Student: The target is a response regulator transcription factor from the Terrabacteria group, possibly just one domain of it.

Target sequence: MAAGEAVYGPHVARRLKAFFTAGAGMAAKPFPELSDGEREVLRLVAAGLGNQAIAQRLHLSEKTVRNRVSTIFTKLDVANRAEAIVKARQGGLN

Starting nanobody: DVQLVESGGGLVQPGGSLRLSCAASESIASLDQVAWYRQGPGEQRELVAVITSGGSTGYADSVKGRFTISRDNAKNMVYLLMSNLRPEDTAVYYCNRDPNAPWGQGTQVTVSS

All structures and binding outcomes here come from computation rather than measurement.

In the first trial, what does Q33I/G58V do to the nanobody, numbered sequentially along its chain?

Tutor: It ranks far worse. Q33 in CDR1 hydrogen-bonds to the backbone of target V45 and rests against target G48, while G58 in CDR2 only grazes the target helix at A82, E83 and V86. The variant has no reliable predicted pose. Isoleucine's side chain cannot make that hydrogen bond and valine may crowd the helix, but either mutation could be responsible.

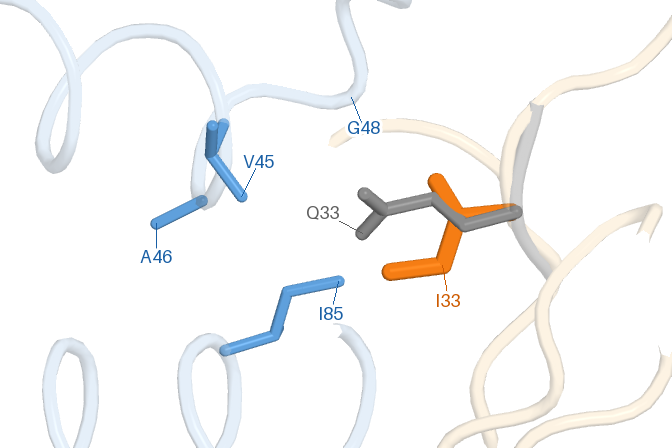
Q33I overlaid on the earlier pose near target V45, G48 and I85, with the old side chain gray, the new one orange and target residues blue. Dashes in these pictures mark polar contacts in a single prediction; the text follows the consensus of the predictions, so the two can differ.

Student: What about G58F alone?

Tutor: That is predicted to destabilize the complex greatly, and the binder's placement becomes uncertain. Glycine has no side chain and already brushes target A82, E83 and V86, so there is probably no room for an aromatic ring.

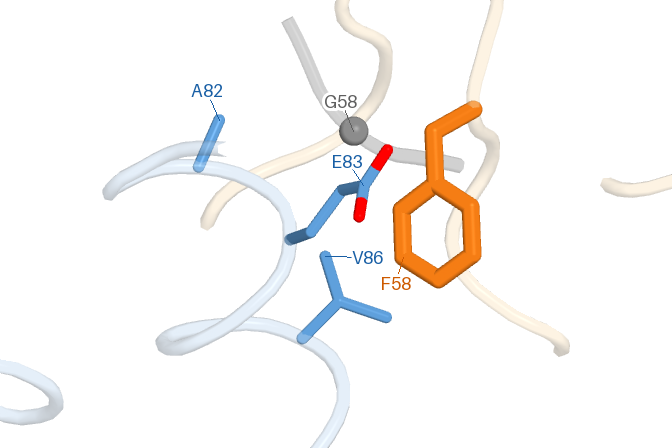
G58F beside target A82, E83 and V86.

Student: And S56F?

Tutor: It also ranks far worse. S56 in CDR2 lies against target N80 and hydrogen-bonds to the backbone of target A82, where a loop enters a helix. With phenylalanine, no dependable pose emerges. A large nonpolar ring seems poorly suited to this polar spot.

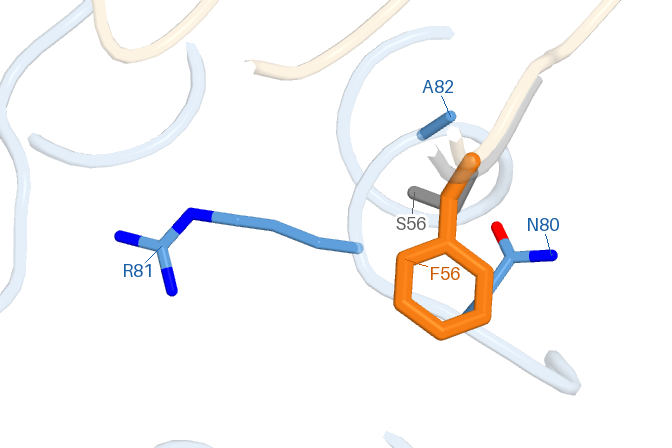
S56F overlaid on the earlier pose near target N80, R81 and A82.

Student: How does A101S fare?

Tutor: The ranking is about the same. Neither alanine nor serine at this CDR3 position keeps in contact with the target, so the added hydroxyl has no evident partner there.

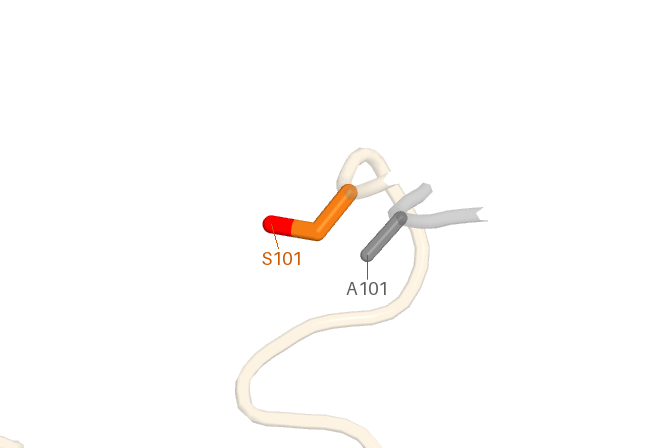
A101S, with no target residue close enough to draw.

Student: What happens with D32S/Y59R?

Tutor: Predicted stability hardly changes. In CDR1, D32 hydrogen-bonds to the backbone of target G50, whereas serine bonds to the backbone of target G48 and nestles against it. In CDR2, residue 59 skims target V86 as either tyrosine or arginine, and binder V50 gains contact with V86 too. Trading one backbone bond for another may be an even exchange. The starting nanobody remains the best design so far.

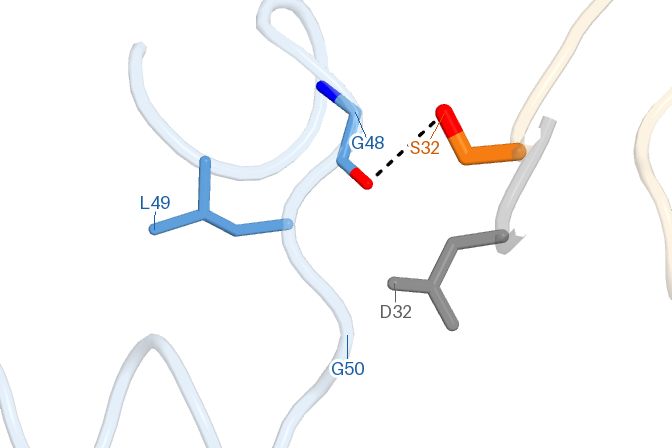
D32S near target G48, L49 and G50.

Student: And D32E?

Tutor: This ranks better and becomes the best design so far. The hydrogen bond to target G50 gives way to packing along target G48, L49 and G50. Glutamate keeps the charge but is one methylene longer, which plausibly lets it lie along this loop, where the glycines leave the backbone accessible.

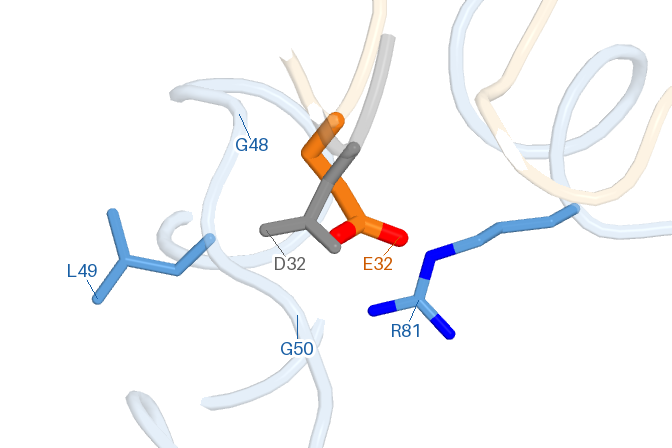
D32E near target G48, L49, G50 and R81.

Student: With E32 in place, what does Q33K/G58L do?

Tutor: It is predicted to destabilize the complex severely. Q33 bonds to the backbone of target V45 and sits against target G48 and I85, while binder G58 lightly touches the helix. The variant cannot be placed with confidence. Lysine brings a charge near nonpolar surface and leucine adds bulk where space looks tight, though their effects cannot be separated.

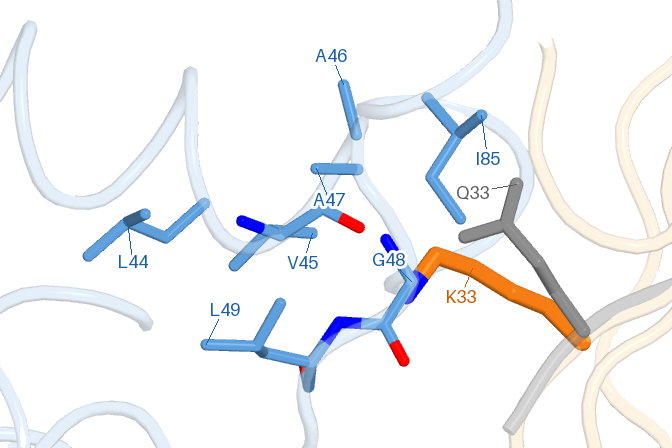
Q33K overlaid on the earlier pose near target V45, G48 and I85.

Student: How about T52V/S56E?

Tutor: The pair ranks better and joins E32 in the best design so far. In CDR2, T52 contacts target R81 and A82, while valine contacts only A82. E56 stays against target N80, and the backbone hydrogen bond moves from target A82 to R81. Valine's nonpolar tip may suit alanine, and a carboxylate may suit the start of a helix, but neither mutation can take the credit alone.

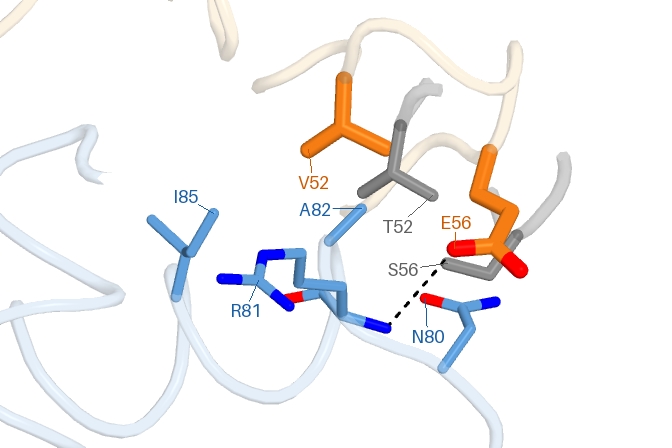
T52V/S56E near target N80, R81, A82 and I85.

Student: What comes of D98G?

Tutor: It is predicted to stabilize the complex and is carried forward. D98 in CDR3 presses against target A47, which glycine scarcely reaches. Less contact does not itself explain a gain. Perhaps it helps to remove a charge from beside a nonpolar residue, or to let the loop bend differently.

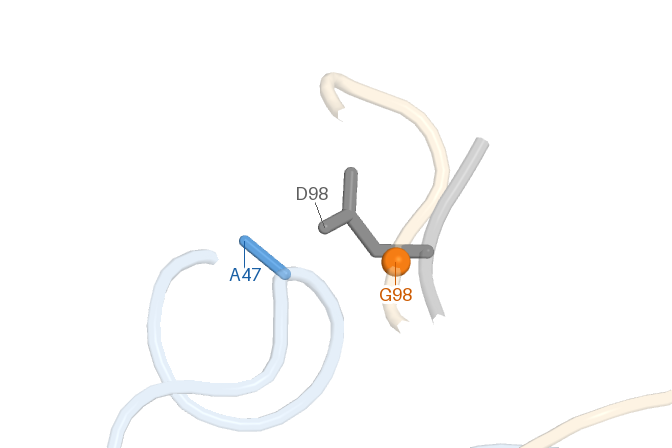
D98G beside target A47.

Student: And V50R/G58D?

Tutor: That ranks far worse than the best design so far. Binder V50 in CDR2 sits on target A82 and I85, and binder G58 grazes target A82 and V86. No trustworthy pose remains after the change. Both mutations put charge and extra bulk against a nonpolar helix face, so either could be the cause.

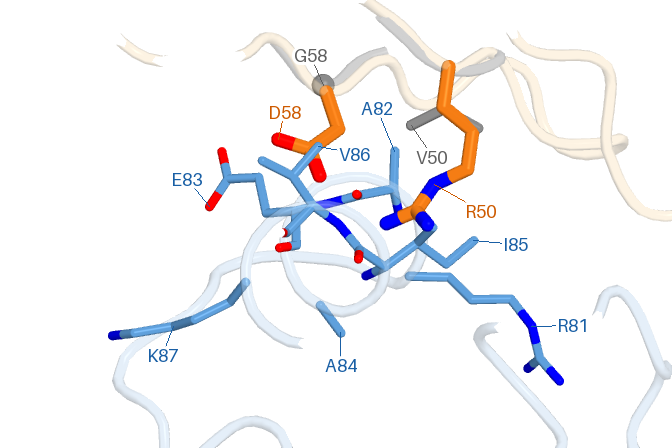
V50R/G58D overlaid on the earlier pose near target A82, E83, I85 and V86.

Student: What does G58A do?

Tutor: It ranks about level, so G58 stays. Alanine turns glycine's faint contact into packing against target A82, E83 and V86, without a predicted benefit. Taken with G58F, this suggests room for a methyl group but not a ring.

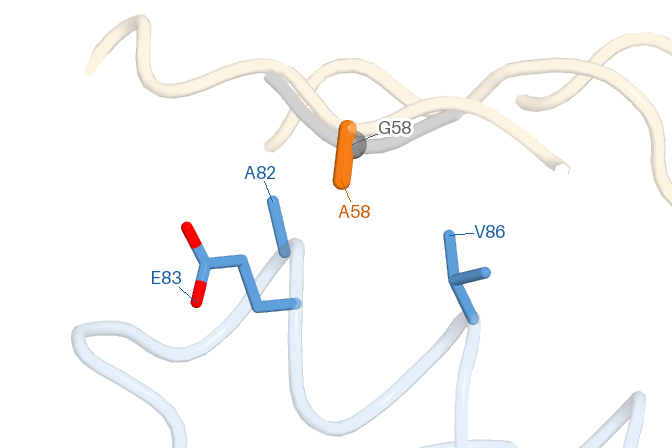
G58A beside target A82, E83 and V86.

Student: Does A101S behave differently in the current design?

Tutor: Again, predicted stability is essentially unchanged. Binder residue 101 still has no lasting contact with the target in either form, and alanine stays.

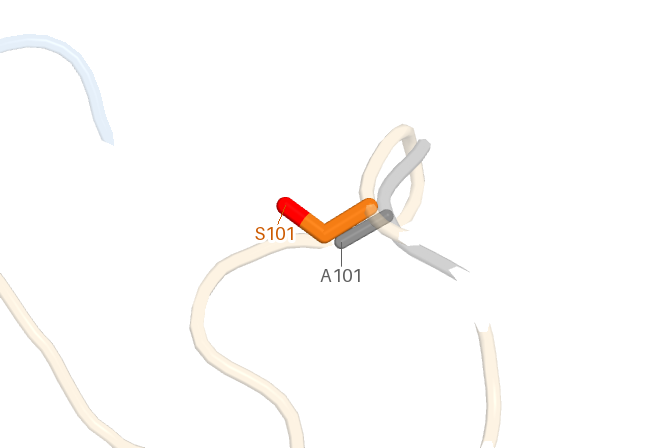
A101S, with no target residue within drawing range.

Student: What about V50H?

Tutor: The prediction is a strongly destabilized complex. Valine's packing against target A82 and I85 is replaced by an uncertain pose. Histidine is larger and more polar, and probably fits this hydrophobic patch badly. This time binder position 50 alone accounts for the loss.

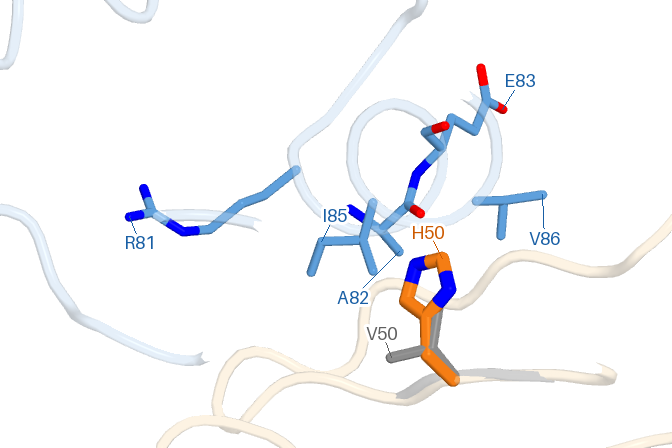
V50H overlaid on the earlier pose near target A82, I85 and V86.

Student: How does E56N compare?

Tutor: It ranks much the same, and E56 stays. Both side chains lie against target N80, and glutamate's earlier hydrogen bond to target R81 is not evident in the best design so far. The negative charge therefore seems dispensable. Serine, glutamate and asparagine are all accommodated here, pointing to a preference for polar residues.

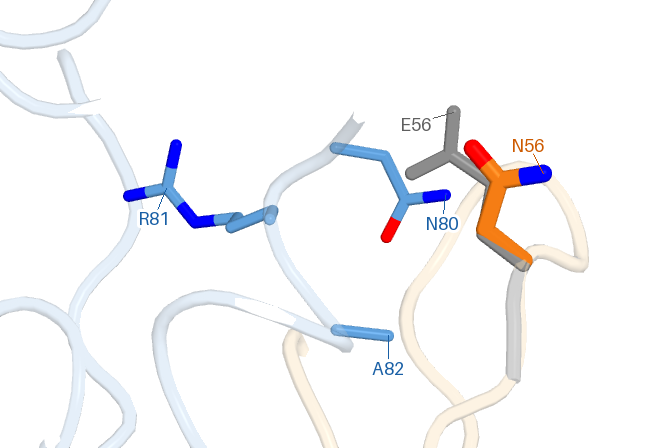
E56N near target N80, R81 and A82.

Student: And Y59K?

Tutor: The ranking barely moves. Lysine, like tyrosine, only brushes target V86, so this position probably lies too far toward the rim for its ring or charge to matter.

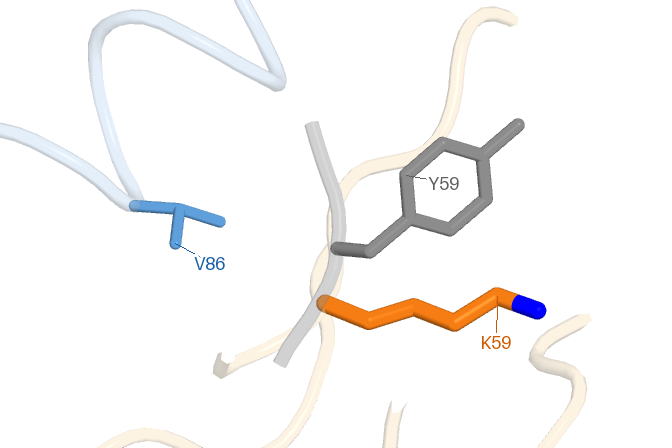
Y59K beside target V86.

Student: What is the effect of N100D?

Tutor: It is predicted to leave stability about where it is. This CDR3 residue makes only glancing contact with target A47 before and after, and the new charge finds no evident partner. Neither this mutation nor Y59K is kept.

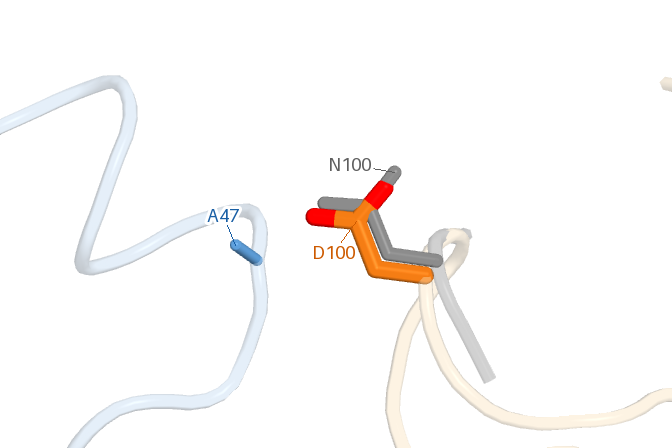
N100D beside target A47.

Student: How does V50A do?

Tutor: It ranks far worse. Valine sits firmly against target A82 and I85, whereas alanine just grazes those residues and V86. Binder Q33 picks up contact with target I85, and binder V52 with target R81, evidently without compensating. Losing two methyl groups likely leaves the patch underfilled. Together with V50H, this suggests that both size and nonpolar character matter.

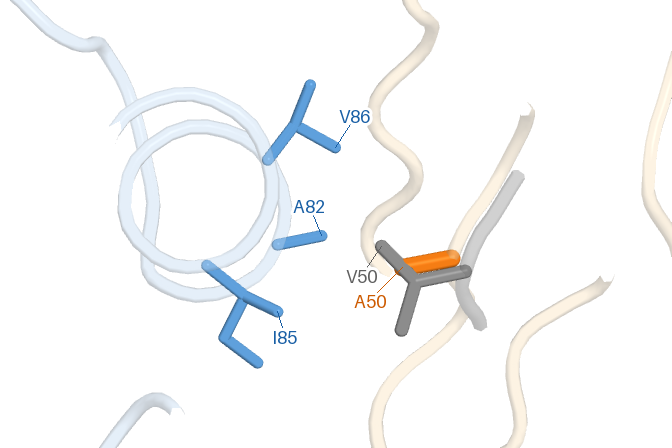
V50A beside target A82, I85 and V86.

Student: And Y59M?

Tutor: It ranks about the same and is not kept. Methionine skims target V86 just as tyrosine does. Elsewhere, binder L47 gains contact with target I85, and the backbone of binder D61 hydrogen-bonds to target Q90, but these additions bring no clear predicted advantage.

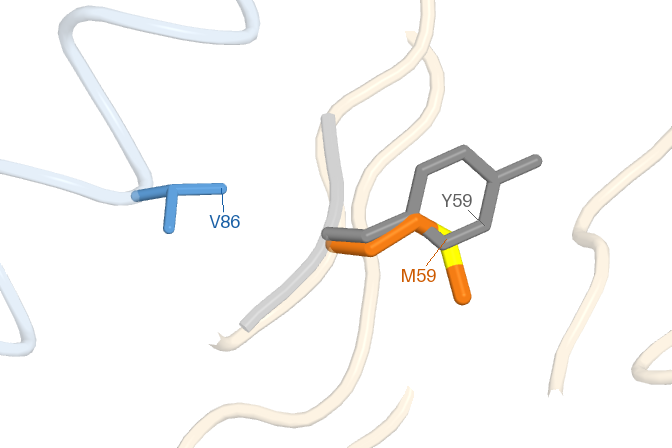
Y59M beside target V86.

Student: Which design is best overall?

Tutor: The one carrying D32E/T52V/S56E/D98G. It ranks far better than the starting nanobody, and its interface is predicted with confidence.

Final sequence: DVQLVESGGGLVQPGGSLRLSCAASESIASLEQVAWYRQGPGEQRELVAVIVSGGETGYADSVKGRFTISRDNAKNMVYLLMSNLRPEDTAVYYCNRGPNAPWGQGTQVTVSS

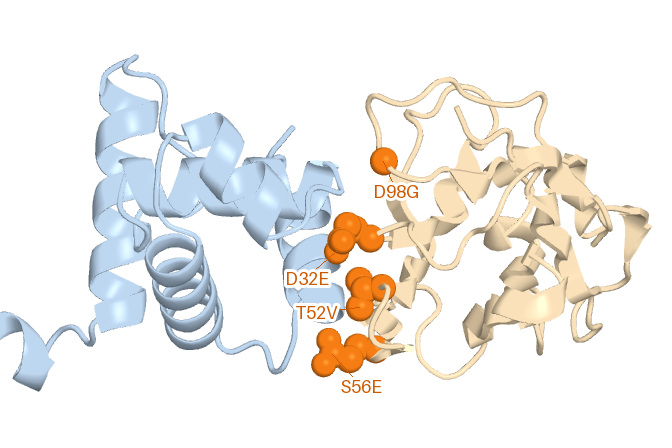
The whole final complex, with the target pale blue, the binder pale orange and side chains that differ from the start as orange spheres.

Student: What does this target want from a binder?

Tutor: The predictions favor nonpolar side chains of the right size against the target helix bearing A82, I85, V86 and R89. Binder V50 covers A82 and I85, and binder V52 adds to the cover on A82. The binder's framework L47 meets target V86 and R89, and its P99 meets target A47 and R89, though neither was varied.

Around that core, they favor polar residues: binder E32 along the target's G48 to G50 loop, and glutamate or asparagine at binder position 56 against target N80. Binder Q33 retains its bond to the backbone of target V45 and seems worth keeping, although it was never changed alone. Glycine is favored over aspartate at binder position 98, and binder position 58 takes glycine or alanine.

The predictions disfavor shrinking binder V50 or making it larger and polar, and they disfavor phenylalanine at binder position 56 or 58. Binder positions 59, 100 and 101 tolerate the changes tried but offer no predicted gain.